Side-chain substitutions in a minibinder against ribosomal RNA large subunit methyltransferase H

A binder for this site must cover hydrophobic helical surface while accommodating the charged side chains and exposed loop backbone around it. The target is ribosomal RNA large subunit methyltransferase H from a Bacteroidales bacterium, and the binder has 79 residues. All structures and binding effects described here are computed predictions, not experimental measurements.

Target sequence: MKIRFVTVGKTVENYLVEACSEYEKRIKKYVQYEQIVLRDIKNAANLGFDQVKEQEAKMLEPYMAPSSYRIVLDEHGTEYTSVKFAEFVSKKMVSPGKDITFVIGGPYGLHPRILAMADCSLSLSKMTFSHQMVRLIFLEQLYRAFTIMRGEPYHHE

Starting binder sequence: GAARREARRLFEDYFGSDDESGFDAVFMFFRVLARNGYDFSEEELLEKFNRAFRTDFDLRSFRALSDAFDRYMFFDDHQ

Predicted complex (target, then binder):
Amino acid sequence: MKIRFVTVGKTVENYLVEACSEYEKRIKKYVQYEQIVLRDIKNAANLGFDQVKEQEAKMLEPYMAPSSYRIVLDEHGTEYTSVKFAEFVSKKMVSPGKDITFVIGGPYGLHPRILAMADCSLSLSKMTFSHQMVRLIFLEQLYRAFTIMRGEPYHHE
Amino acid sequence: GAARREARRLFEDYFGSDDESGFDAVFMFFRVLARNGYDFSEEELLEKFNRAFRTDFDLRSFRALSDAFDRYMFFDDHQ
Repeated sequence: MKIRFVTVGKTVENYLVEACSEYEKRIKKYVQYEQIVLRDIKNAANLGFDQVKEQEAKMLEPYMAPSSYRIVLDEHGTEYTSVKFAEFVSKKMVSPGKDITFVIGGPYGLHPRILAMADCSLSLSKMTFSHQMVRLIFLEQLYRAFTIMRGEPYHHE
Repeated sequence: GAARREARRLFEDYFGSDDESGFDAVFMFFRVLARNGYDFSEEELLEKFNRAFRTDFDLRSFRALSDAFDRYMFFDDHQ
């Protein structure tokens, strides 16, 4: 079983690149993990929000194969406590047959077509974050979920 | 402890939220920038904060928040 983390666009802030890399190293000690970074949309400044989301959706569709359990990050998705998120991930990892794919869209969010293809939606917080900060928050929460599964001293109730 | 509760209180006041994931994200922001030896001015840190959290805090509000989280980080590191 593998976890894929699919994102649109590069993280350009160095402090975020370094922090994300650290959490990815930690996650790889627990599970087979792959990050897939899709390219930024060319000439996005000249496009409307819906046009950008449509082009991002076309790049994302190959990664929305039903052969994996597909989780999109969306502000309207299900919120979990860290303990409940750990339980959620644990249950998916022991179930036979499927890799897990987490998807974060670009700065305007995900096209409805991608949302409709997902098996479920996850919300990290009621707060609004930049799309690059969302990546770091997700990675920290995924790492935290593994520490909870293993009973390791990182998460404090 | 007391340092965490103070940081939490200021977070709740400034964001109007009791969201634990949001509080942890703000703590993570300050920890990442404090621990890696970055040489950003206070104005640069404010700009990065407002961009990351989609806020429009002024320098006075940011300074108060930063000070509270610095104290929390200090006690978290020594516990």

In the starting model, binder helix 2 sets Ala25, Met28, Phe29, Val32 and Leu33 against a target surface that includes Tyr15, Ala19, Tyr23, Phe129, Leu136 and Ile137. Helix 3 and the following loop reach target Glu13, Thr128 to Ser130, and Met133, while helix 1 covers target Met127. Each mutant is made from, and compared with, the best binder so far, called the parent sequence.

1. D19E comes out behind the parent sequence in the prediction. The longer loop side chain keeps its hydrogen bond to target Ser125 and adds one to the backbone of target Lys126, but its negative charge stays near target Glu79. These contacts do not explain the decline.

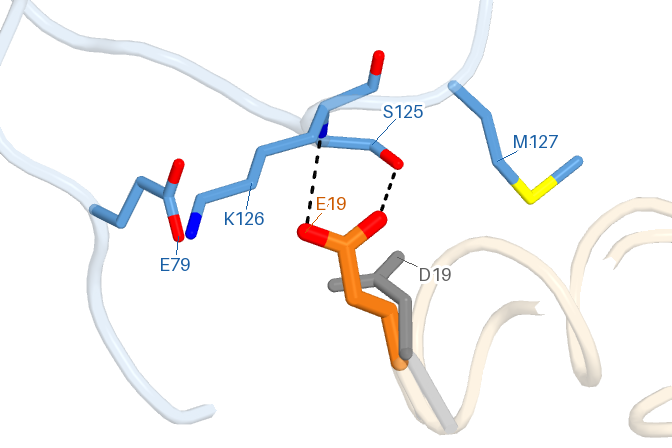
D19E beside target Glu79, Ser125 and Lys126, with the old side chain in gray, the new one in orange and target residues in blue. Dashes in these pictures mark polar contacts in a single prediction; the discussion ignores those that don't recur across predictions.

2. F15W+M28F+K48E scores far below the parent sequence. Trp15 in binder helix 1 still meets target Met127, but Phe28 in helix 2 lacks the methionine's contact with target Ile137. In helix 3, Glu48 replaces a salt bridge to target Glu13 with a pairing of like charges, although it hydrogen-bonds to target Tyr15. Repulsion and poorer packing are plausible causes that this mutant cannot separate.

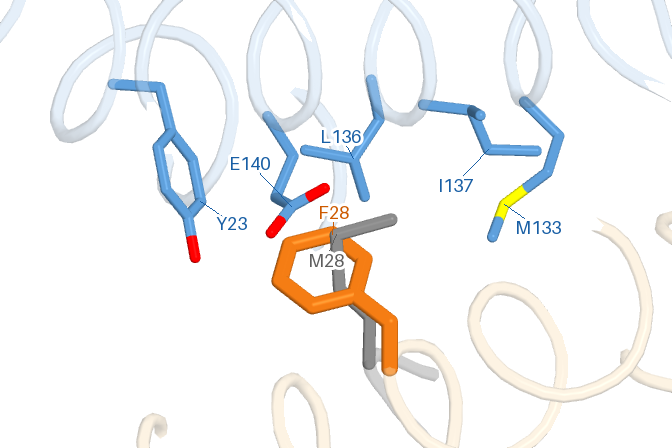
M28F among target Tyr23, Leu136, Ile137 and Glu140.

3. A25F+M28I+F29V is expected to reduce affinity sharply. In the parent sequence, these helix 2 positions cover much of the target's hydrophobic patch, including Tyr15, Phe129, Leu136 and Ile137. The mutant cannot be placed reliably on the target, so its contacts are unknown. Reshaping three central side chains at once may spoil the fit even though all remain nonpolar.

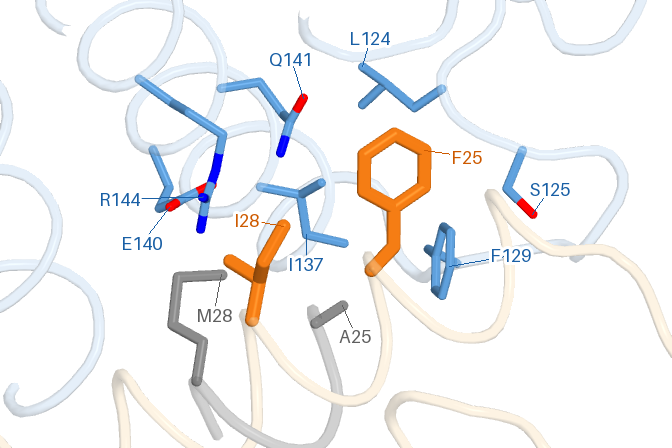
A25F and M28I with target Phe129, Ile137 and Glu140.

4. With S17W, the binder falls behind in the prediction. The loop serine only grazes target Met127, whereas tryptophan rests against target Lys126. Nearby, binder Asp19 gains a hydrogen bond to the backbone of that lysine but loses its packing against target Ser125. The large ring may disturb the loop more than its new contact repays.

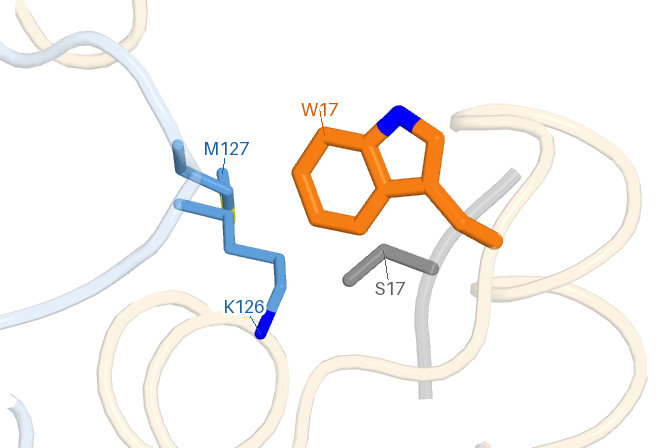
S17W near target Lys126 and Met127.

5. F11I+S17P+R54V scores below the parent sequence. Ile11 in binder helix 1 gives up the phenylalanine's contact with target Met127, and Pro17 in the following loop makes no lasting contact. After helix 3, binder Val54 retains target Thr128 and Phe129 but loses Ser130. Reduced coverage of this target loop is a likely cost, though no single substitution can be blamed.

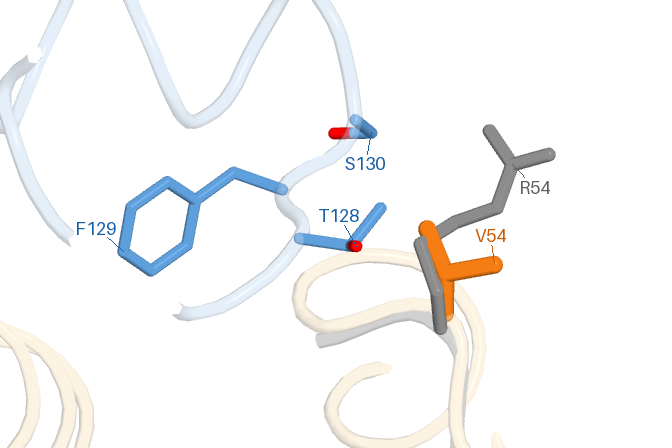
R54V alongside target Thr128, Phe129 and Ser130.

6. D19E+D24E+Y38K comes out ahead in the prediction and becomes the parent sequence. Binder Glu19 again reaches the backbone of target Lys126. Position 24 in helix 2 loses a marginal contact with target Arg144, and loop position 38 lets go of target Tyr15 and Glu18. Elsewhere, binder Arg35 forms a salt bridge with target Glu22, and binder Phe29 and Asn36 meet target Met133 and Tyr15, respectively, while binder Met28 leaves target Tyr23. Since D19E alone is unfavorable, the gain presumably requires at least one of the other substitutions.

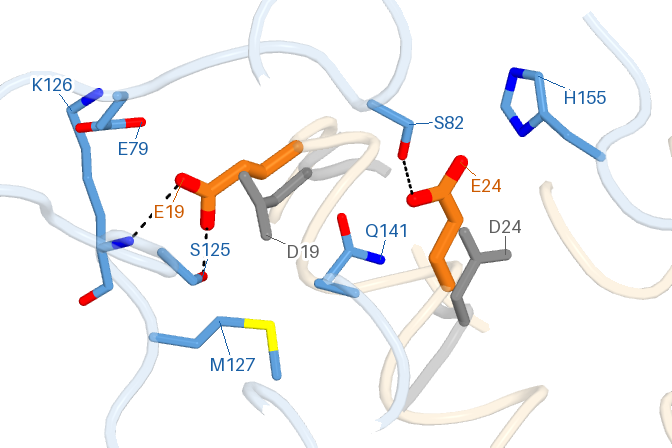
D19E and D24E with target Glu79, Ser125, Lys126 and Gln141.

7. K48G is expected to reduce affinity greatly. The helix 3 lysine pairs with target Glu13 and lies against target Tyr15, and with glycine the model finds no dependable binding arrangement. Glycine can supply neither side-chain interaction and also tends to destabilize helices, so both effects may contribute.

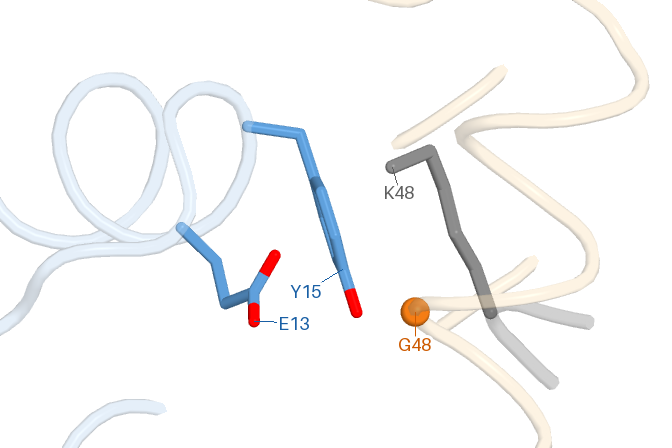
K48G next to target Glu13 and Tyr15.

8. A52L, in helix 3, comes out far behind in the prediction. Leucine preserves the backbone hydrogen bond to target Ser130 and the contact with target Met133, and it also reaches target Tyr15. However, the binder shifts, separating its Ala25 from target Phe129 and its Met28 from target Leu136. The larger side chain appears to act as a wedge where alanine allows a close approach.

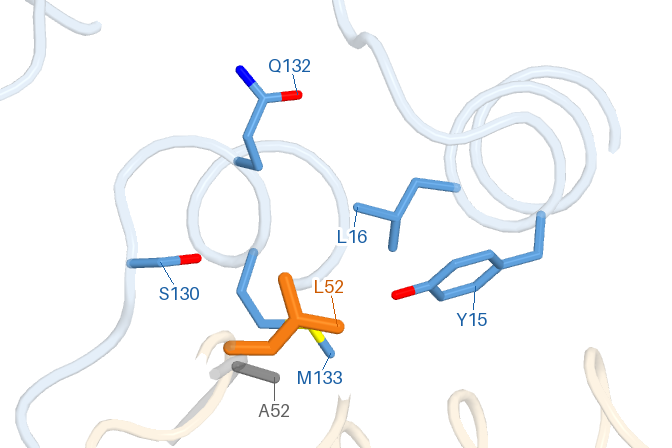
A52L among target Tyr15, Ser130 and Met133.

9. The V32F mutant scores far below the parent sequence. Valine in helix 2 touches target Tyr15 and Ala19, whereas phenylalanine keeps Ala19 and extends to Glu22 and Tyr23. Binder Phe29 loses target Met133, and binder Asn36 loses target Tyr15. The ring is probably too large to let its neighbors seat well.

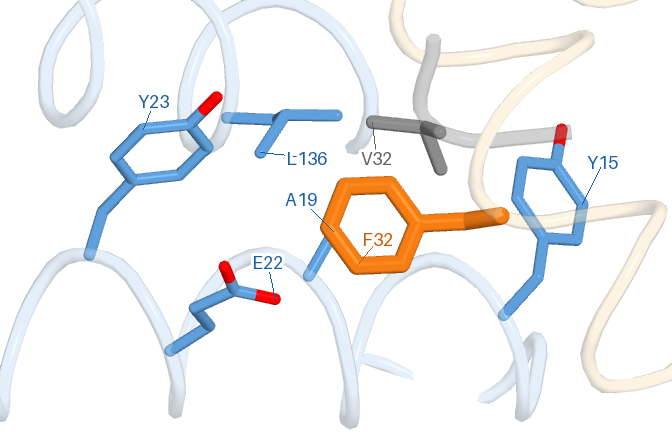
V32F facing target Tyr15, Ala19, Glu22 and Tyr23.

10. R54S is expected to reduce affinity. The loop arginine lies along target Thr128 and Ser130, while serine reaches only Thr128. Binder Glu19 gains a salt bridge to target Lys126 as binder Arg35 loses its bridge to target Glu22. Valine in mutant 5 also misses target Ser130, suggesting that side-chain length matters here.

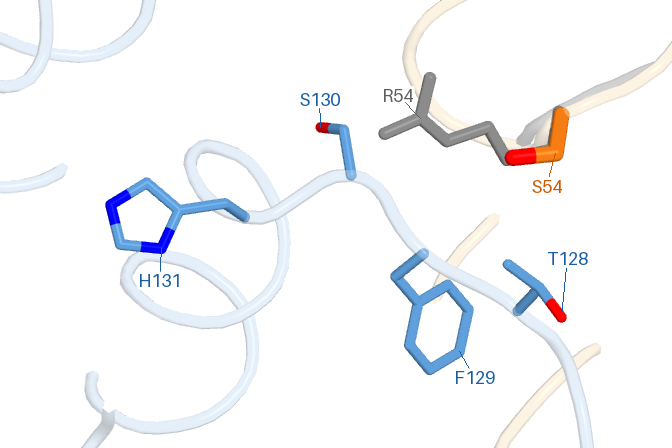
R54S beside target Thr128, Phe129, Ser130 and His131.

11. D76N leaves the prediction essentially unchanged and is not retained. The helix 4 aspartate only brushes target His156, whereas asparagine settles against it and forms a hydrogen bond. An exposed bond like this may gain little over bonding to water.

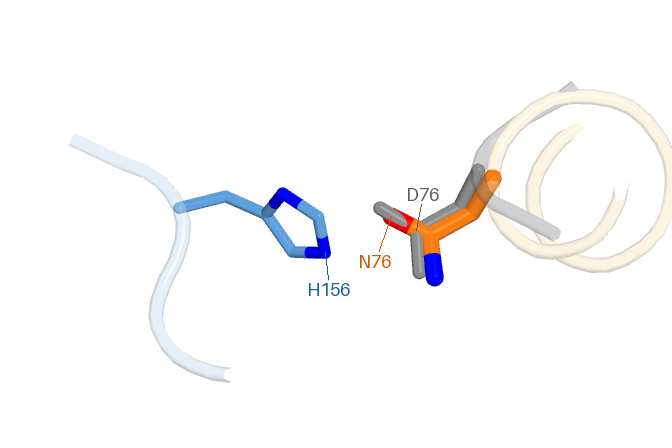
D76N with target His156.

12. N36K scores below the parent sequence. This helix 2 position trades packing against target Tyr15 for a salt bridge to target Glu18, and binder Val32 and Phe40 also lose contact with the tyrosine. The new charge pair apparently does not compensate for uncovering the aromatic ring.

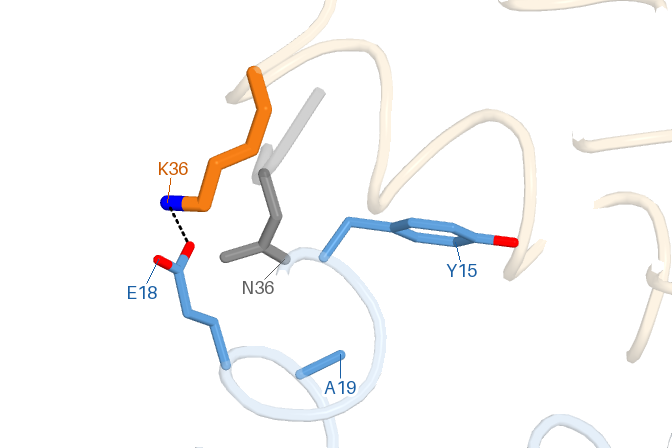
N36K near target Tyr15, Glu18 and Ala19.

13. M28L is expected to enhance affinity and is carried forward. Leucine keeps the helix 2 contacts with target Leu136, Ile137 and Glu140 and recovers the one with target Tyr23. Binder Arg31 also gains a salt bridge to target Glu140 and a hydrogen bond to target Tyr154, though it approaches the like charge of target Arg144. Leucine suits helices and is less flexible than methionine, so it may fill this recess with less loss of freedom.

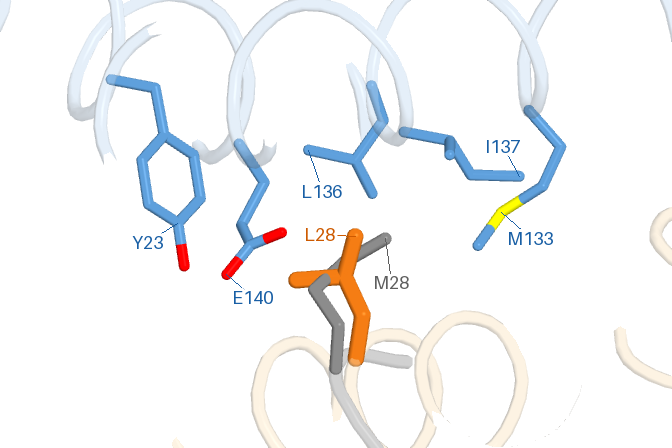
M28L among target Tyr23, Leu136, Ile137 and Glu140.

14. N36Q scores above the parent sequence and is incorporated into it. With Leu28 in place, binder Asn36 only skims the target. Glutamine, one methylene longer, lies against target Tyr15 and Glu18 and hydrogen-bonds to the Tyr15 backbone, although the new contacts of binder Arg31 disappear. Comparison with lysine in mutant 12 suggests that added reach helps when it delivers a neutral amide.

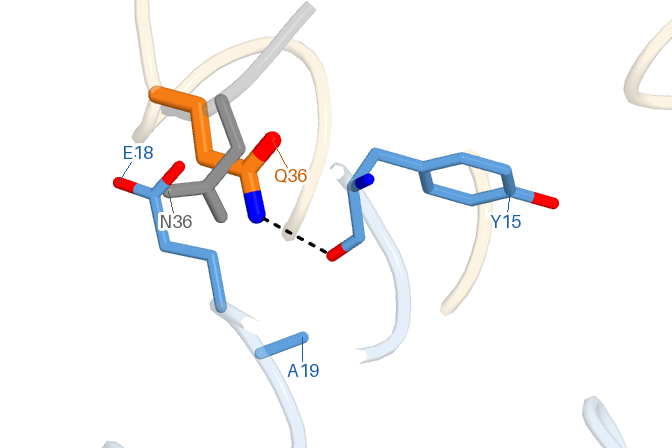
N36Q near target Tyr15, Glu18 and Ala19.

15. D77R comes out about level in the prediction, and the parent sequence stands. The helix 4 aspartate has no persistent partner on the target, while arginine brings its positive charge near target Arg144. Any repulsion seems small, perhaps because water screens it.

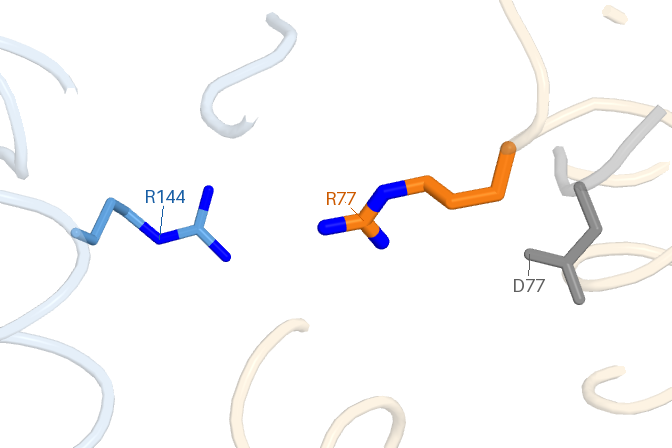
D77R near target Arg144, with the old binder superimposed on the new pose.

16. L33I is expected to have little effect on affinity and is set aside. Both isomers contact target Tyr15 from helix 2. Elsewhere, binder Arg35 gains a hydrogen bond to target Tyr23, and binder Phe53 loses target Met127. Either aliphatic shape appears adequate beside the tyrosine.

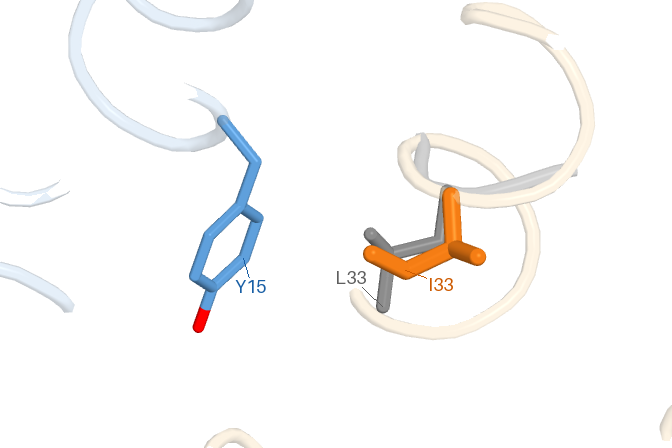
L33I beside target Tyr15.

17. F40Y scores about the same as the parent sequence and is not kept. The loop phenylalanine now has no consistent target contact, and tyrosine only just reaches target Tyr15. The added hydroxyl probably sits too far out to matter.

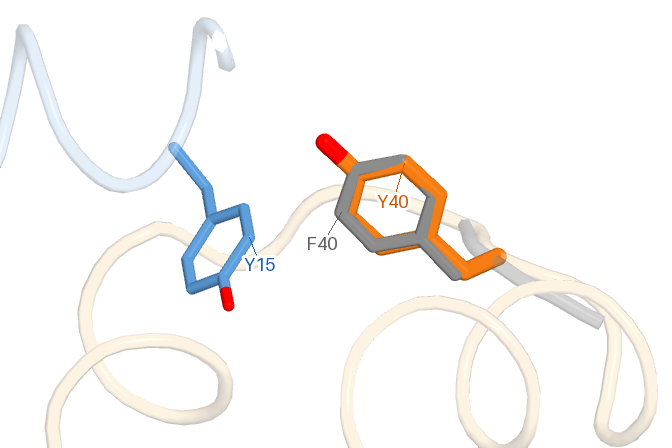
F40Y with target Tyr15.

18. With S21T, predicted affinity is roughly unchanged, so serine stays. In helix 2, serine hydrogen-bonds to the backbone of target Leu124, whereas threonine makes only glancing contacts with target Tyr80, Leu124, Ser125 and Gln141. The bond may be worth little, or its loss may be offset by a new contact between binder Gln79 and target Tyr154.

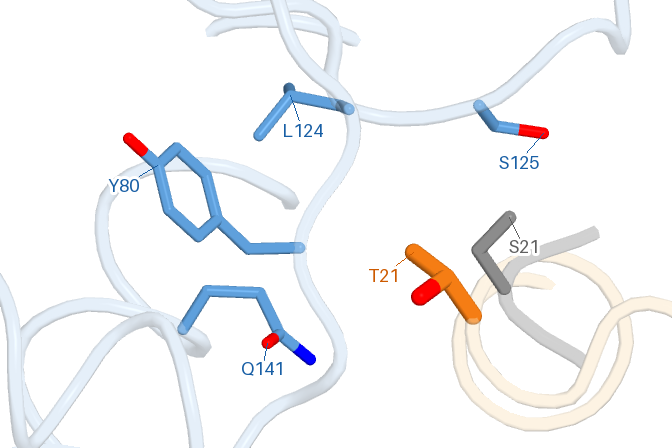
S21T among target Tyr80, Leu124, Ser125 and Gln141.

The best design overall is mutant 14, which carries D19E+D24E+M28L+N36Q+Y38K. It scores far above the starting binder, and its interface is predicted with confidence. In this model binder Lys38, which has no stable partner when first introduced, forms a salt bridge with target Glu18.

Final binder sequence: GAARREARRLFEDYFGSDEESGFEAVFLFFRVLARQGKDFSEEELLEKFNRAFRTDFDLRSFRALSDAFDRYMFFDDHQ

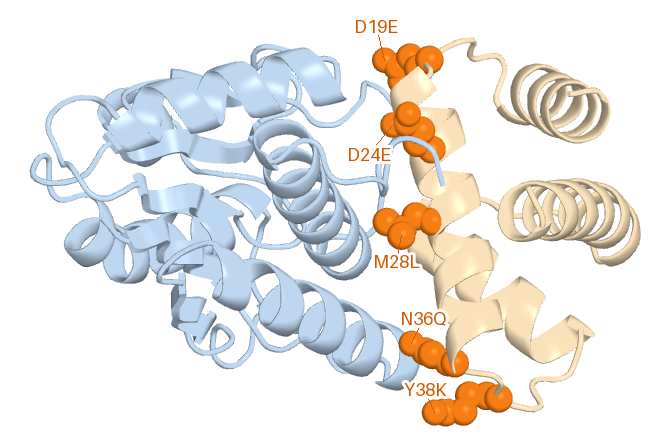
The whole final complex, with the target in pale blue, the binder in pale orange and side chains that differ from the start as orange spheres.

The predictions favor a binder with a closely fitted hydrophobic face on helix 2: Ala25 against target Phe129 and Ile137, Leu28 among target Tyr23, Leu136 and Ile137, and a compact Val32 opposite target Ala19. Target Tyr15 is best kept covered, here by binder Phe29, leucine or isoleucine at 33, Lys48, and a glutamine at 36 that reaches its backbone. On helix 3, the models prefer a small Ala52, whose backbone bonds to target Ser130, and positive charge near target Glu13, supplied by binder Lys48 and Arg51, with the latter holding the salt bridge in the final model. The target loop from Met127 to Ser130 appears to call for aromatic or long side chains, such as binder Phe11, Phe15, Phe53 and Arg54.

The predictions disfavor added bulk at binder positions 32 and 52, tryptophan at 17, lysine at 36, glycine at 48 and serine at 54. Glutamate at 48 and phenylalanine at 25 or 28 are also suspect, though they appear only in combined mutants. The substitutions tried at peripheral positions 40, 76 and 77 make little predicted difference, and an extra contact is generally not favored when it unsettles the central packing.